# Interface edits to a minibinder against a Bys1 family protein

Target, a Bys1 family protein from Mycosphaerellaceae: MQPTSMLLTLLGLSTYTSASSLQINNYCTDSLWTTLTSPSQPFAEPFEIPSGVANISDISGSGNSLGVTFSKDYYAENTPKLVLGFTSVNGRLWWSLGDISGDPFKGKAFNVTTPDHDGKDVCGDAVGVDGENHNCDEGDFTLTFNPCFE

Starting binder, 73 residues: SELLEEVLEEAKKLLEENGINPEKIIKILEDPFAPNTLPKEDKELQEEFKKEFIDAVKELIEQLKKEQEEKNQ

The two are predicted to dock like this:
């Protein structure tokens, strides 16, 4: 019996990861700064996404937060932030939008889309902060934040 | 949200019990969770969120105590 090594390998292989991805497409003319946190890691270094650049990462876990700012000083008092919250557990995805210290995209527009491989939004969409807690079964689609898309 | 208010109050108590001024830290912890993505009907998930959050606060407190000790050396 090869329990310890084989079991750890099998558990790692059988640990199902979310099929959903998080994508940020910076259509703005300025850099955006993203700060990805969770309840177990509530502090993170802001990460720059230059104008015209896309960033993609995998979704997993509860209570995740993507904070988006035009300033690298995410933690400075009164920095306007758009916050995209998301939770991926038990085969479902929840996502919601909020702003803090003002909407940094006032006058610039943004949306959130959930396209599958055919480009169809399968977990809802939002234009601006709509106050909804969107949810669906997880699947092969991308939770996509599109700032300055107009 | 009601869940966020509850966990922030518990975090505030922990910070105060350990001699740490909670005002700045509570504001920083609040910002990422402004959107509510936890289903209200899923009490088990809410309890897991609370545990993870409070455990992270406890680790933050230990980090702050360690930084204070390093400054005093």
């Amino acid at each position: 019996m090869q329990p310890t090594s084989m079991l750890l390998t099998l558990l790692g292989l059988s640990t199902y990861t979310s099929a959903s991805s998080l994508q940020i497409n910076n259509y703005c003319t300025d850099s955006l700064w993203t700060t990805l946190t969770s309840p177990s890691q509530p502090f993170a270094e802001p990460f720059e996404i230059p104008s015209g650049v896309a960033n993609i990462s995998d979704i997993s876990g509860s209570g995740n937060s993507l904070g988006v700012t035009f300033s690298k000083d995410y933690y400075a008092e009164n920095t306007p932030k758009l916050v995209l919250g998301f939770t991926s557990v038990n085969g479902r995805l929840w996502w919601s939008l909020g702003d803090i210290s003002g909407d940094p995209f006032k006058g610039k527009a943004f949306n959130v889309t959930t396209p599958d491989h055919d480009g169809k939004d399968v977990c809802g969409d939002a234009v601006g902060v709509d106050g909804e807690n969107h949810n669906c079964d997880e699947g092969d689609f991308t939770l996509t934040f599109n700032p300055c898309f107009e | 949200s009601e869940l966020l208010e509850e966990v922030l109050e518990e975090a505030k108590k922990l910070l105060e019990e350990n001699g740490i001024n909670p005002e700045k830290i509570i504001k920083i912890l609040e910002d990422p969770f402004a959107p509510n993505t936890l289903p209200k009907e899923d009490k088990e998930l809410q309890e897991e969120f609370k545990k993870e959050f409070i455990d992270a606060v406890k680790e933050l407190i230990e980090q702050l105590k360690k930084e204070q000790e390093e400054k005093n050396q």

The binder meets the target through helix 2, helix 3 and the loop between them. The helices cover the target loop bearing Pro39, Pro42 and Phe43, while the binder loop lies across strands that carry target Gly85 to Thr87 and Trp94 to Ser96. All structures and outcomes here are computed predictions, plausible but not verified by measurement. Each trial is compared with the baseline, the best design up to that point.

## Trial 1: K27E/L45A

The edits under evaluation are K27E/L45A, and the result is a far looser predicted binder than the baseline. Binder Lys27, in helix 2, forms a salt bridge with target Glu77, and Leu45, in helix 3, rests on target Val89. The variant cannot be placed reliably. Charge repulsion and lost hydrophobic contact are both plausible causes, and this pair does not separate them.

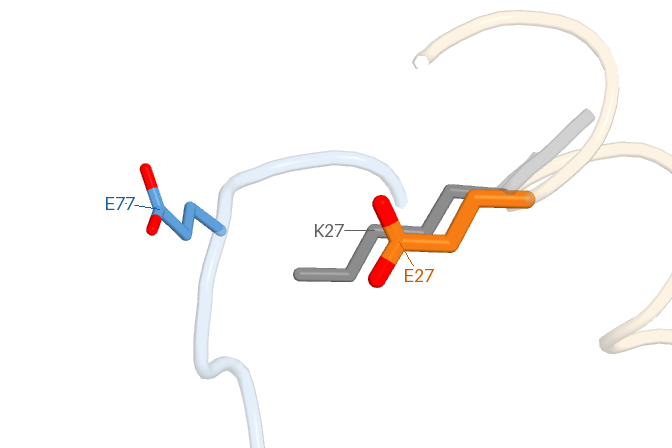
K27E beside target Glu77, with the old side chain gray, the new one orange and the target blue. Throughout, dashed lines are the polar contacts of just the one model drawn; the text goes by what most predictions agree on, which may be fewer bonds.

## Trial 2: L29R

L29R, applied to the starting binder, yields looser predicted binding. Leu29, in helix 2, lies against target Pro42 and Phe43. The variant's pose is uncertain, but a charged side chain probably suits these nonpolar rings poorly.

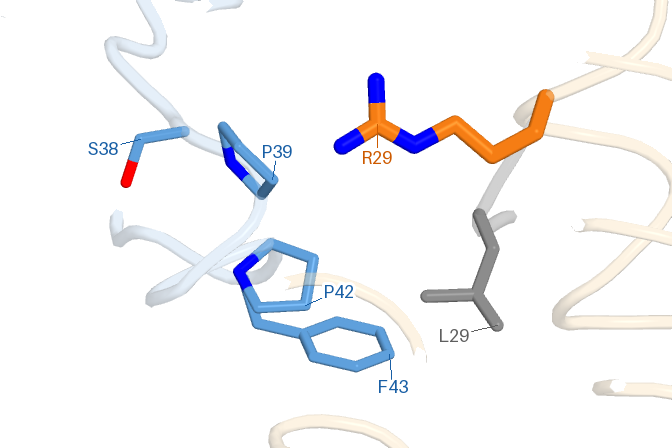
L29R, laid onto the earlier design's pose, with target Ser38, Pro39, Pro42 and Phe43.

## Trial 3: F49L

For F49L, the computed verdict is roughly neutral. In helix 3, leucine keeps the phenylalanine's contact with target Pro39 and adds target Ser62, while contacts elsewhere are both gained and lost. An aromatic ring seems dispensable here, but the baseline retains Phe49.

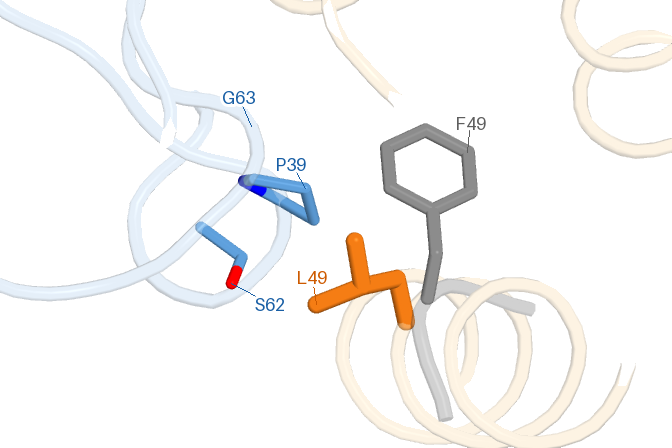
F49L with target Pro39, Ser62 and Gly63.

## Trial 4: F53I

The model indicates that F53I greatly strengthens the interface. Both side chains meet target Pro39 from helix 3, but binder Phe33 now reaches target Pro42, and binder Thr37 gains a backbone hydrogen bond to target Thr87. The more compact isoleucine may let the binder seat better. F53I is carried forward.

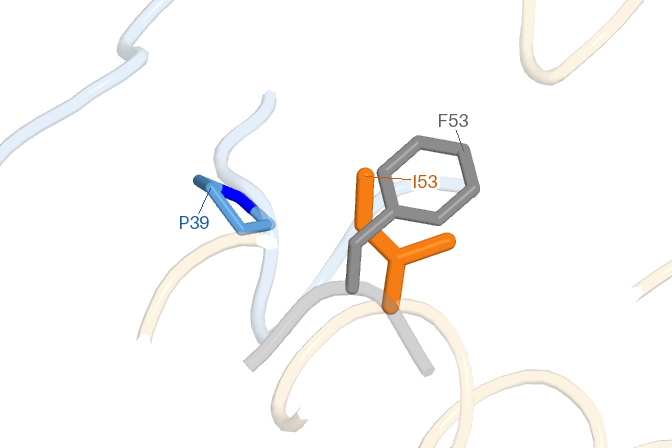
F53I with target Pro39.

## Trial 5: E52Q

With E52Q, the binder is predicted to outperform the baseline. Glutamate and glutamine alike sit against target Pro39 and Ser40 from helix 3, so the benefit may come from removing a charge beside an uncharged surface. Elsewhere, binder Ile25 reaches target Phe43, and binder Asp31 trades its salt bridge with target Lys81 for a hydrogen bond to target Ser65. The baseline becomes E52Q/F53I.

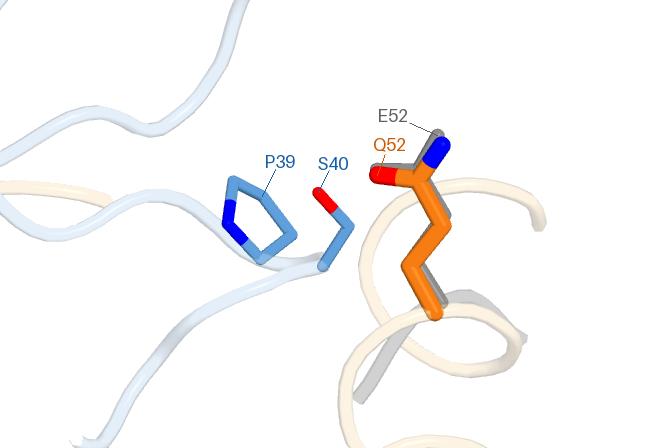
E52Q with target Pro39 and Ser40.

## Trial 6: D31M/T37N

In the prediction, D31M/T37N appears to compromise binding severely. In helix 2, Met31 replaces the hydrogen bond to target Ser65 with packing against target Tyr75 and Lys81. Thr37, in the binder loop, hydrogen bonds to target Thr87 and nestles against target Gly85, Phe86 and Trp94 to Ser96, whereas asparagine only grazes that surface. The binder shifts, and neither edit can be blamed alone.

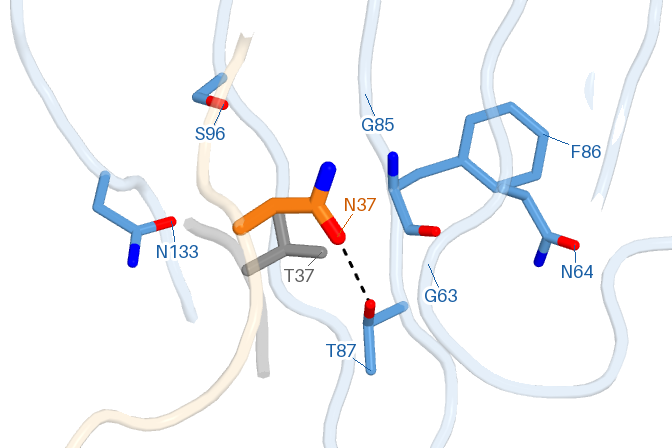
T37N with target residues including Gly85, Phe86, Thr87 and Ser96.

## Trial 7: I53A

The edit evaluated is I53A, and the variant is expected to bind far more loosely than the baseline. Binder Ile53 packs against target Pro39 and shares a backbone hydrogen bond with it. Alanine scarcely reaches the proline and the pose moves, suggesting that a methyl group is too small to brace helix 3.

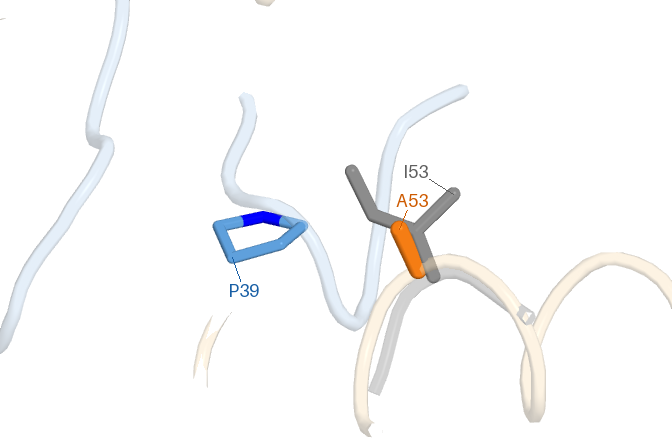
I53A with target Pro39, the old binder laid onto the new pose.

## Trial 8: N36E

Applying N36E yields a far looser binder in the model. This loop position keeps its backbone hydrogen bond to target Asn133, and glutamate adds a hydrogen bond to target Ser96. However, the binder moves, and its Phe33 leaves target Val83 and Gly98. The extra bond may not repay the cost of accommodating a charge in this setting.

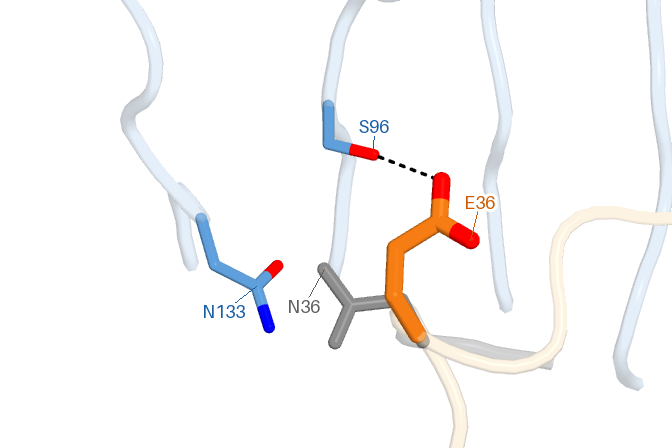
N36E with target Ser96 and Asn133.

## Trial 9: T37V/L45V

For T37V/L45V, the predicted verdict is strongly destabilizing for binding. Binder Val37 has threonine's shape without its hydroxyl, and is left with a backbone hydrogen bond to target Thr87 and packing against target Trp95. Binder Val45 falls nearly out of reach of target Ser62 and Val89, both of which leucine contacts. Either loss could account for the result.

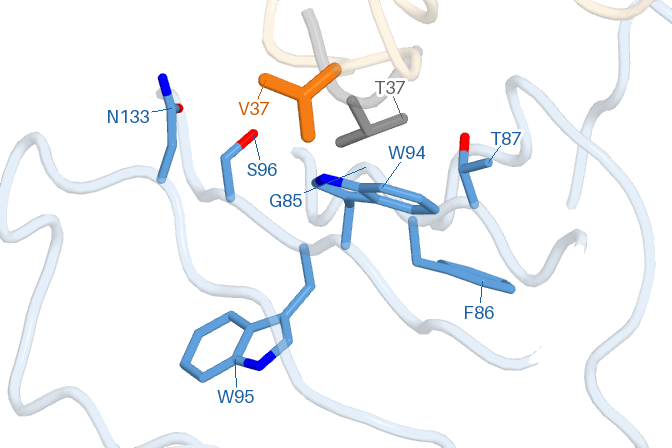
T37V with target residues including Thr87, Trp94 and Trp95.

## Trial 10: F33L

According to the model, F33L greatly weakens the interface. In the baseline, Phe33 of the binder loop spreads over target Val83 and Leu97 to Ile100. Leucine finds no consistent partner, which suggests that the ring's breadth matters as well as its hydrophobicity.

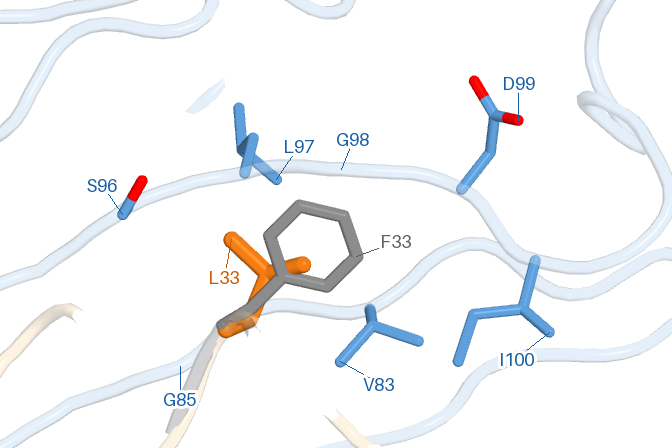
F33L with target Val83, Gly85 and Ser96 to Ile100.

## Trial 11: F49D

With F49D, the binder is predicted to underperform the baseline by a wide margin. Binder Phe49 covers target Pro39 and Gly63, and the aspartate variant has no dependable pose. Since leucine is tolerated, the likely requirement is nonpolar bulk, which a small carboxylate cannot supply.

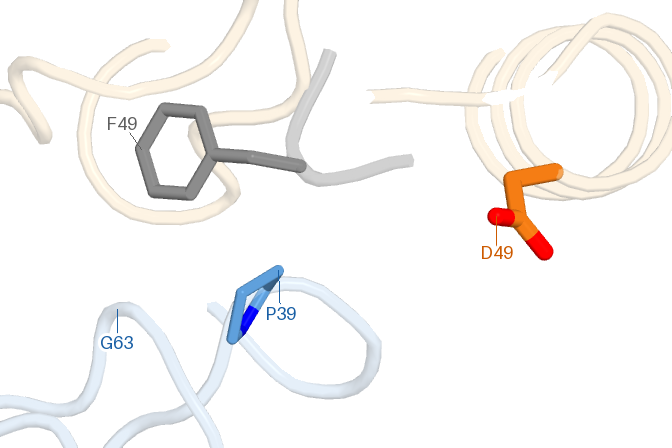
F49D, laid onto the earlier design's pose, with target Pro39 and Gly63.

## Trial 12: T37P

T37P appears to reduce computed binding sharply. Proline keeps most of the threonine's packing and has a backbone hydrogen bond to target Thr87, but contact with target Ser96 goes and the binder shifts. The missing hydroxyl and the ring's constraint on the loop may both contribute.

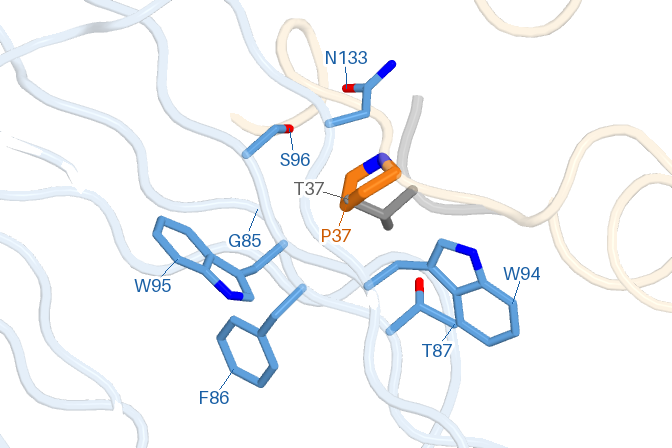
T37P with target residues including Phe86, Thr87, Trp95 and Ser96.

## Trial 13: L45K

Here the edit is L45K, and the resulting binder is modelled as far looser than the baseline. Binder Leu45 contacts target Ser62 and Val89, whereas the lysine variant settles into no clear position. Burying a charge against the valine is probably unfavorable.

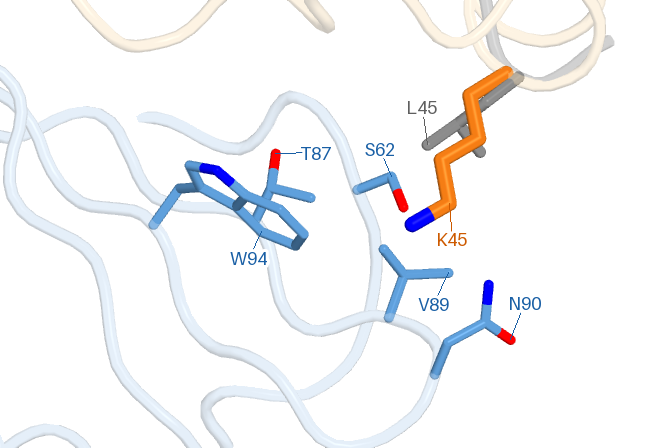
L45K, laid onto the earlier design's pose, with target residues including Ser62 and Val89.

## Trial 14: I53V

I53V, applied to the baseline, yields a looser predicted binder. Valine preserves both the packing and the backbone hydrogen bond with target Pro39, so the local contacts do not explain the decline. Taken with phenylalanine and alanine, it suggests a size optimum near isoleucine.

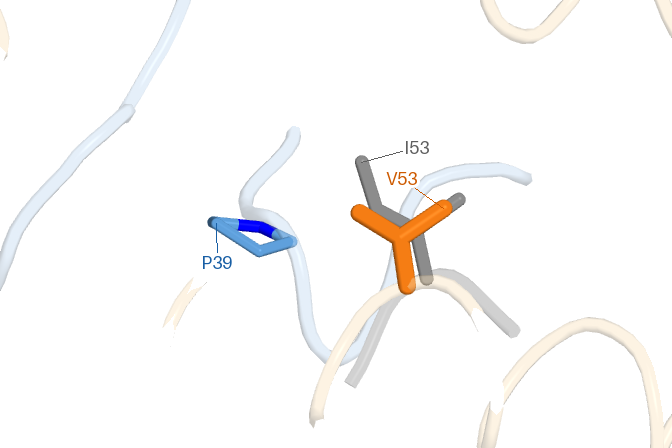
I53V with target Pro39.

## Trial 15: A34K/L45A

The computed verdict on A34K/L45A is destabilizing for binding. Ala34, in the binder loop, sits against target Gly63 and Asn64, while lysine lies against target Ile100 instead. Binder Ala45 loses target Val89 and only brushes target Ser62. This fits a need for leucine at position 45, although the lysine may also contribute.

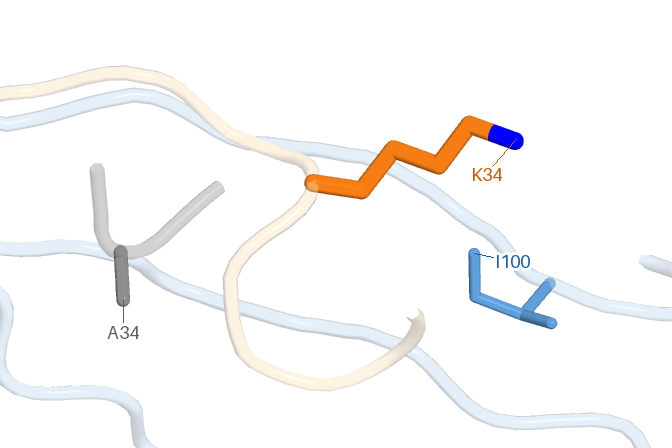
A34K with target Ile100, the old binder laid onto the new pose.

## Trial 16: T37G

The model finds that T37G weakens the interface greatly. Glycine removes the side chain that bonds to target Thr87 and fits against the neighboring strands, and no reliable pose emerges. Added flexibility in the binder loop may compound the loss.

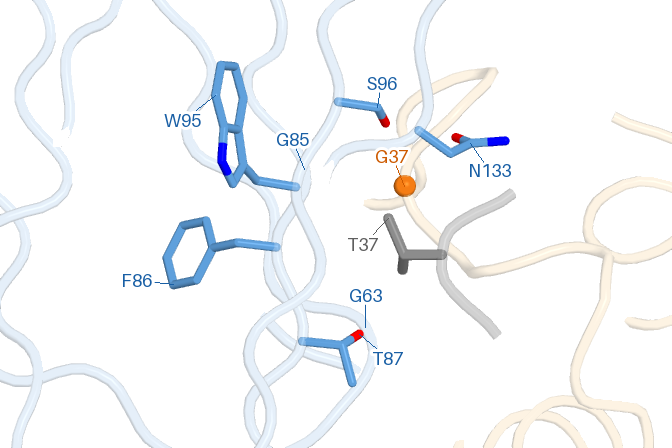
T37G with target residues including Gly85, Phe86, Thr87 and Trp95.

## Trial 17: N36E/L38I

With N36E/L38I, the binder is predicted to outperform the baseline. Binder Glu36 again adds a hydrogen bond to target Ser96 and keeps the backbone bond to target Asn133. In the same loop, Ile38 touches target Gly63 as well as Ser62, the leucine's partner. Because N36E alone fares far worse on this baseline, L38I makes the difference, perhaps because its β-branched side chain shapes the loop to accommodate glutamate. L38I is not tested alone, so whether Glu36 helps remains open. Both edits are kept.

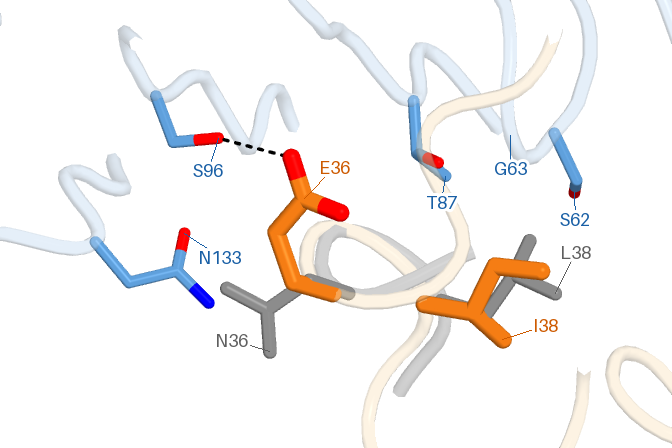
N36E/L38I with target Ser62, Gly63, Thr87, Ser96 and Asn133.

## The N36E/L38I/E52Q/F53I design

The best design overall, predicted to bind far better than the start: SELLEEVLEEAKKLLEENGINPEKIIKILEDPFAPETIPKEDKELQEEFKKQIIDAVKELIEQLKKEQEEKNQ

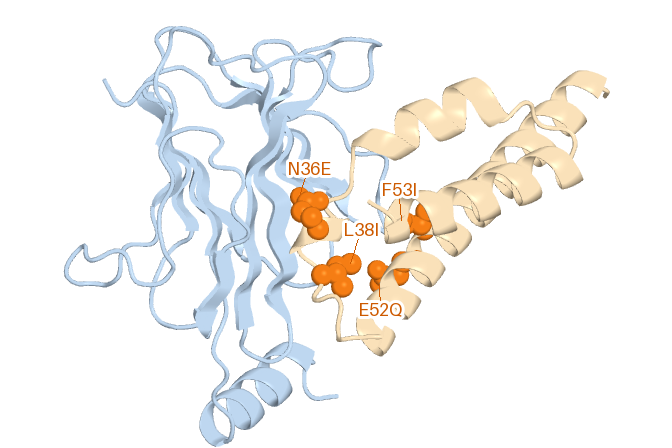
The whole final complex, with the target pale blue, the binder pale orange and side chains that differ from the start as orange spheres.

## What the target favors

On the target strands, the predictions favor a closely fitted binder loop with threonine at position 37, hydrogen bonded to target Thr87 and packed against target Gly85, Phe86, Trp94 and Trp95. Glycine and proline fare far worse there, as do the pairs containing asparagine or valine. Binder position 33 prefers phenylalanine to leucine, although its partners vary with the pose and in the final design are target Ser38, Pro39 and Pro42. Binder Glu36 is favored only alongside Ile38.

Around target Pro39, the predictions favor uncharged binder side chains of suitable size: phenylalanine or leucine at 49, glutamine over glutamate at 52, and isoleucine at 53. Binder Leu29 suits target Pro42 and Phe43, and binder Leu45 suits target Val89. Binder Lys27 and Asp31 complement the charges of target Glu77 and Lys81, though neither is tested alone. The changes to avoid are adding charge at binder positions 29, 45 or 49, shrinking Ile53, and giving up Phe33 or Thr37.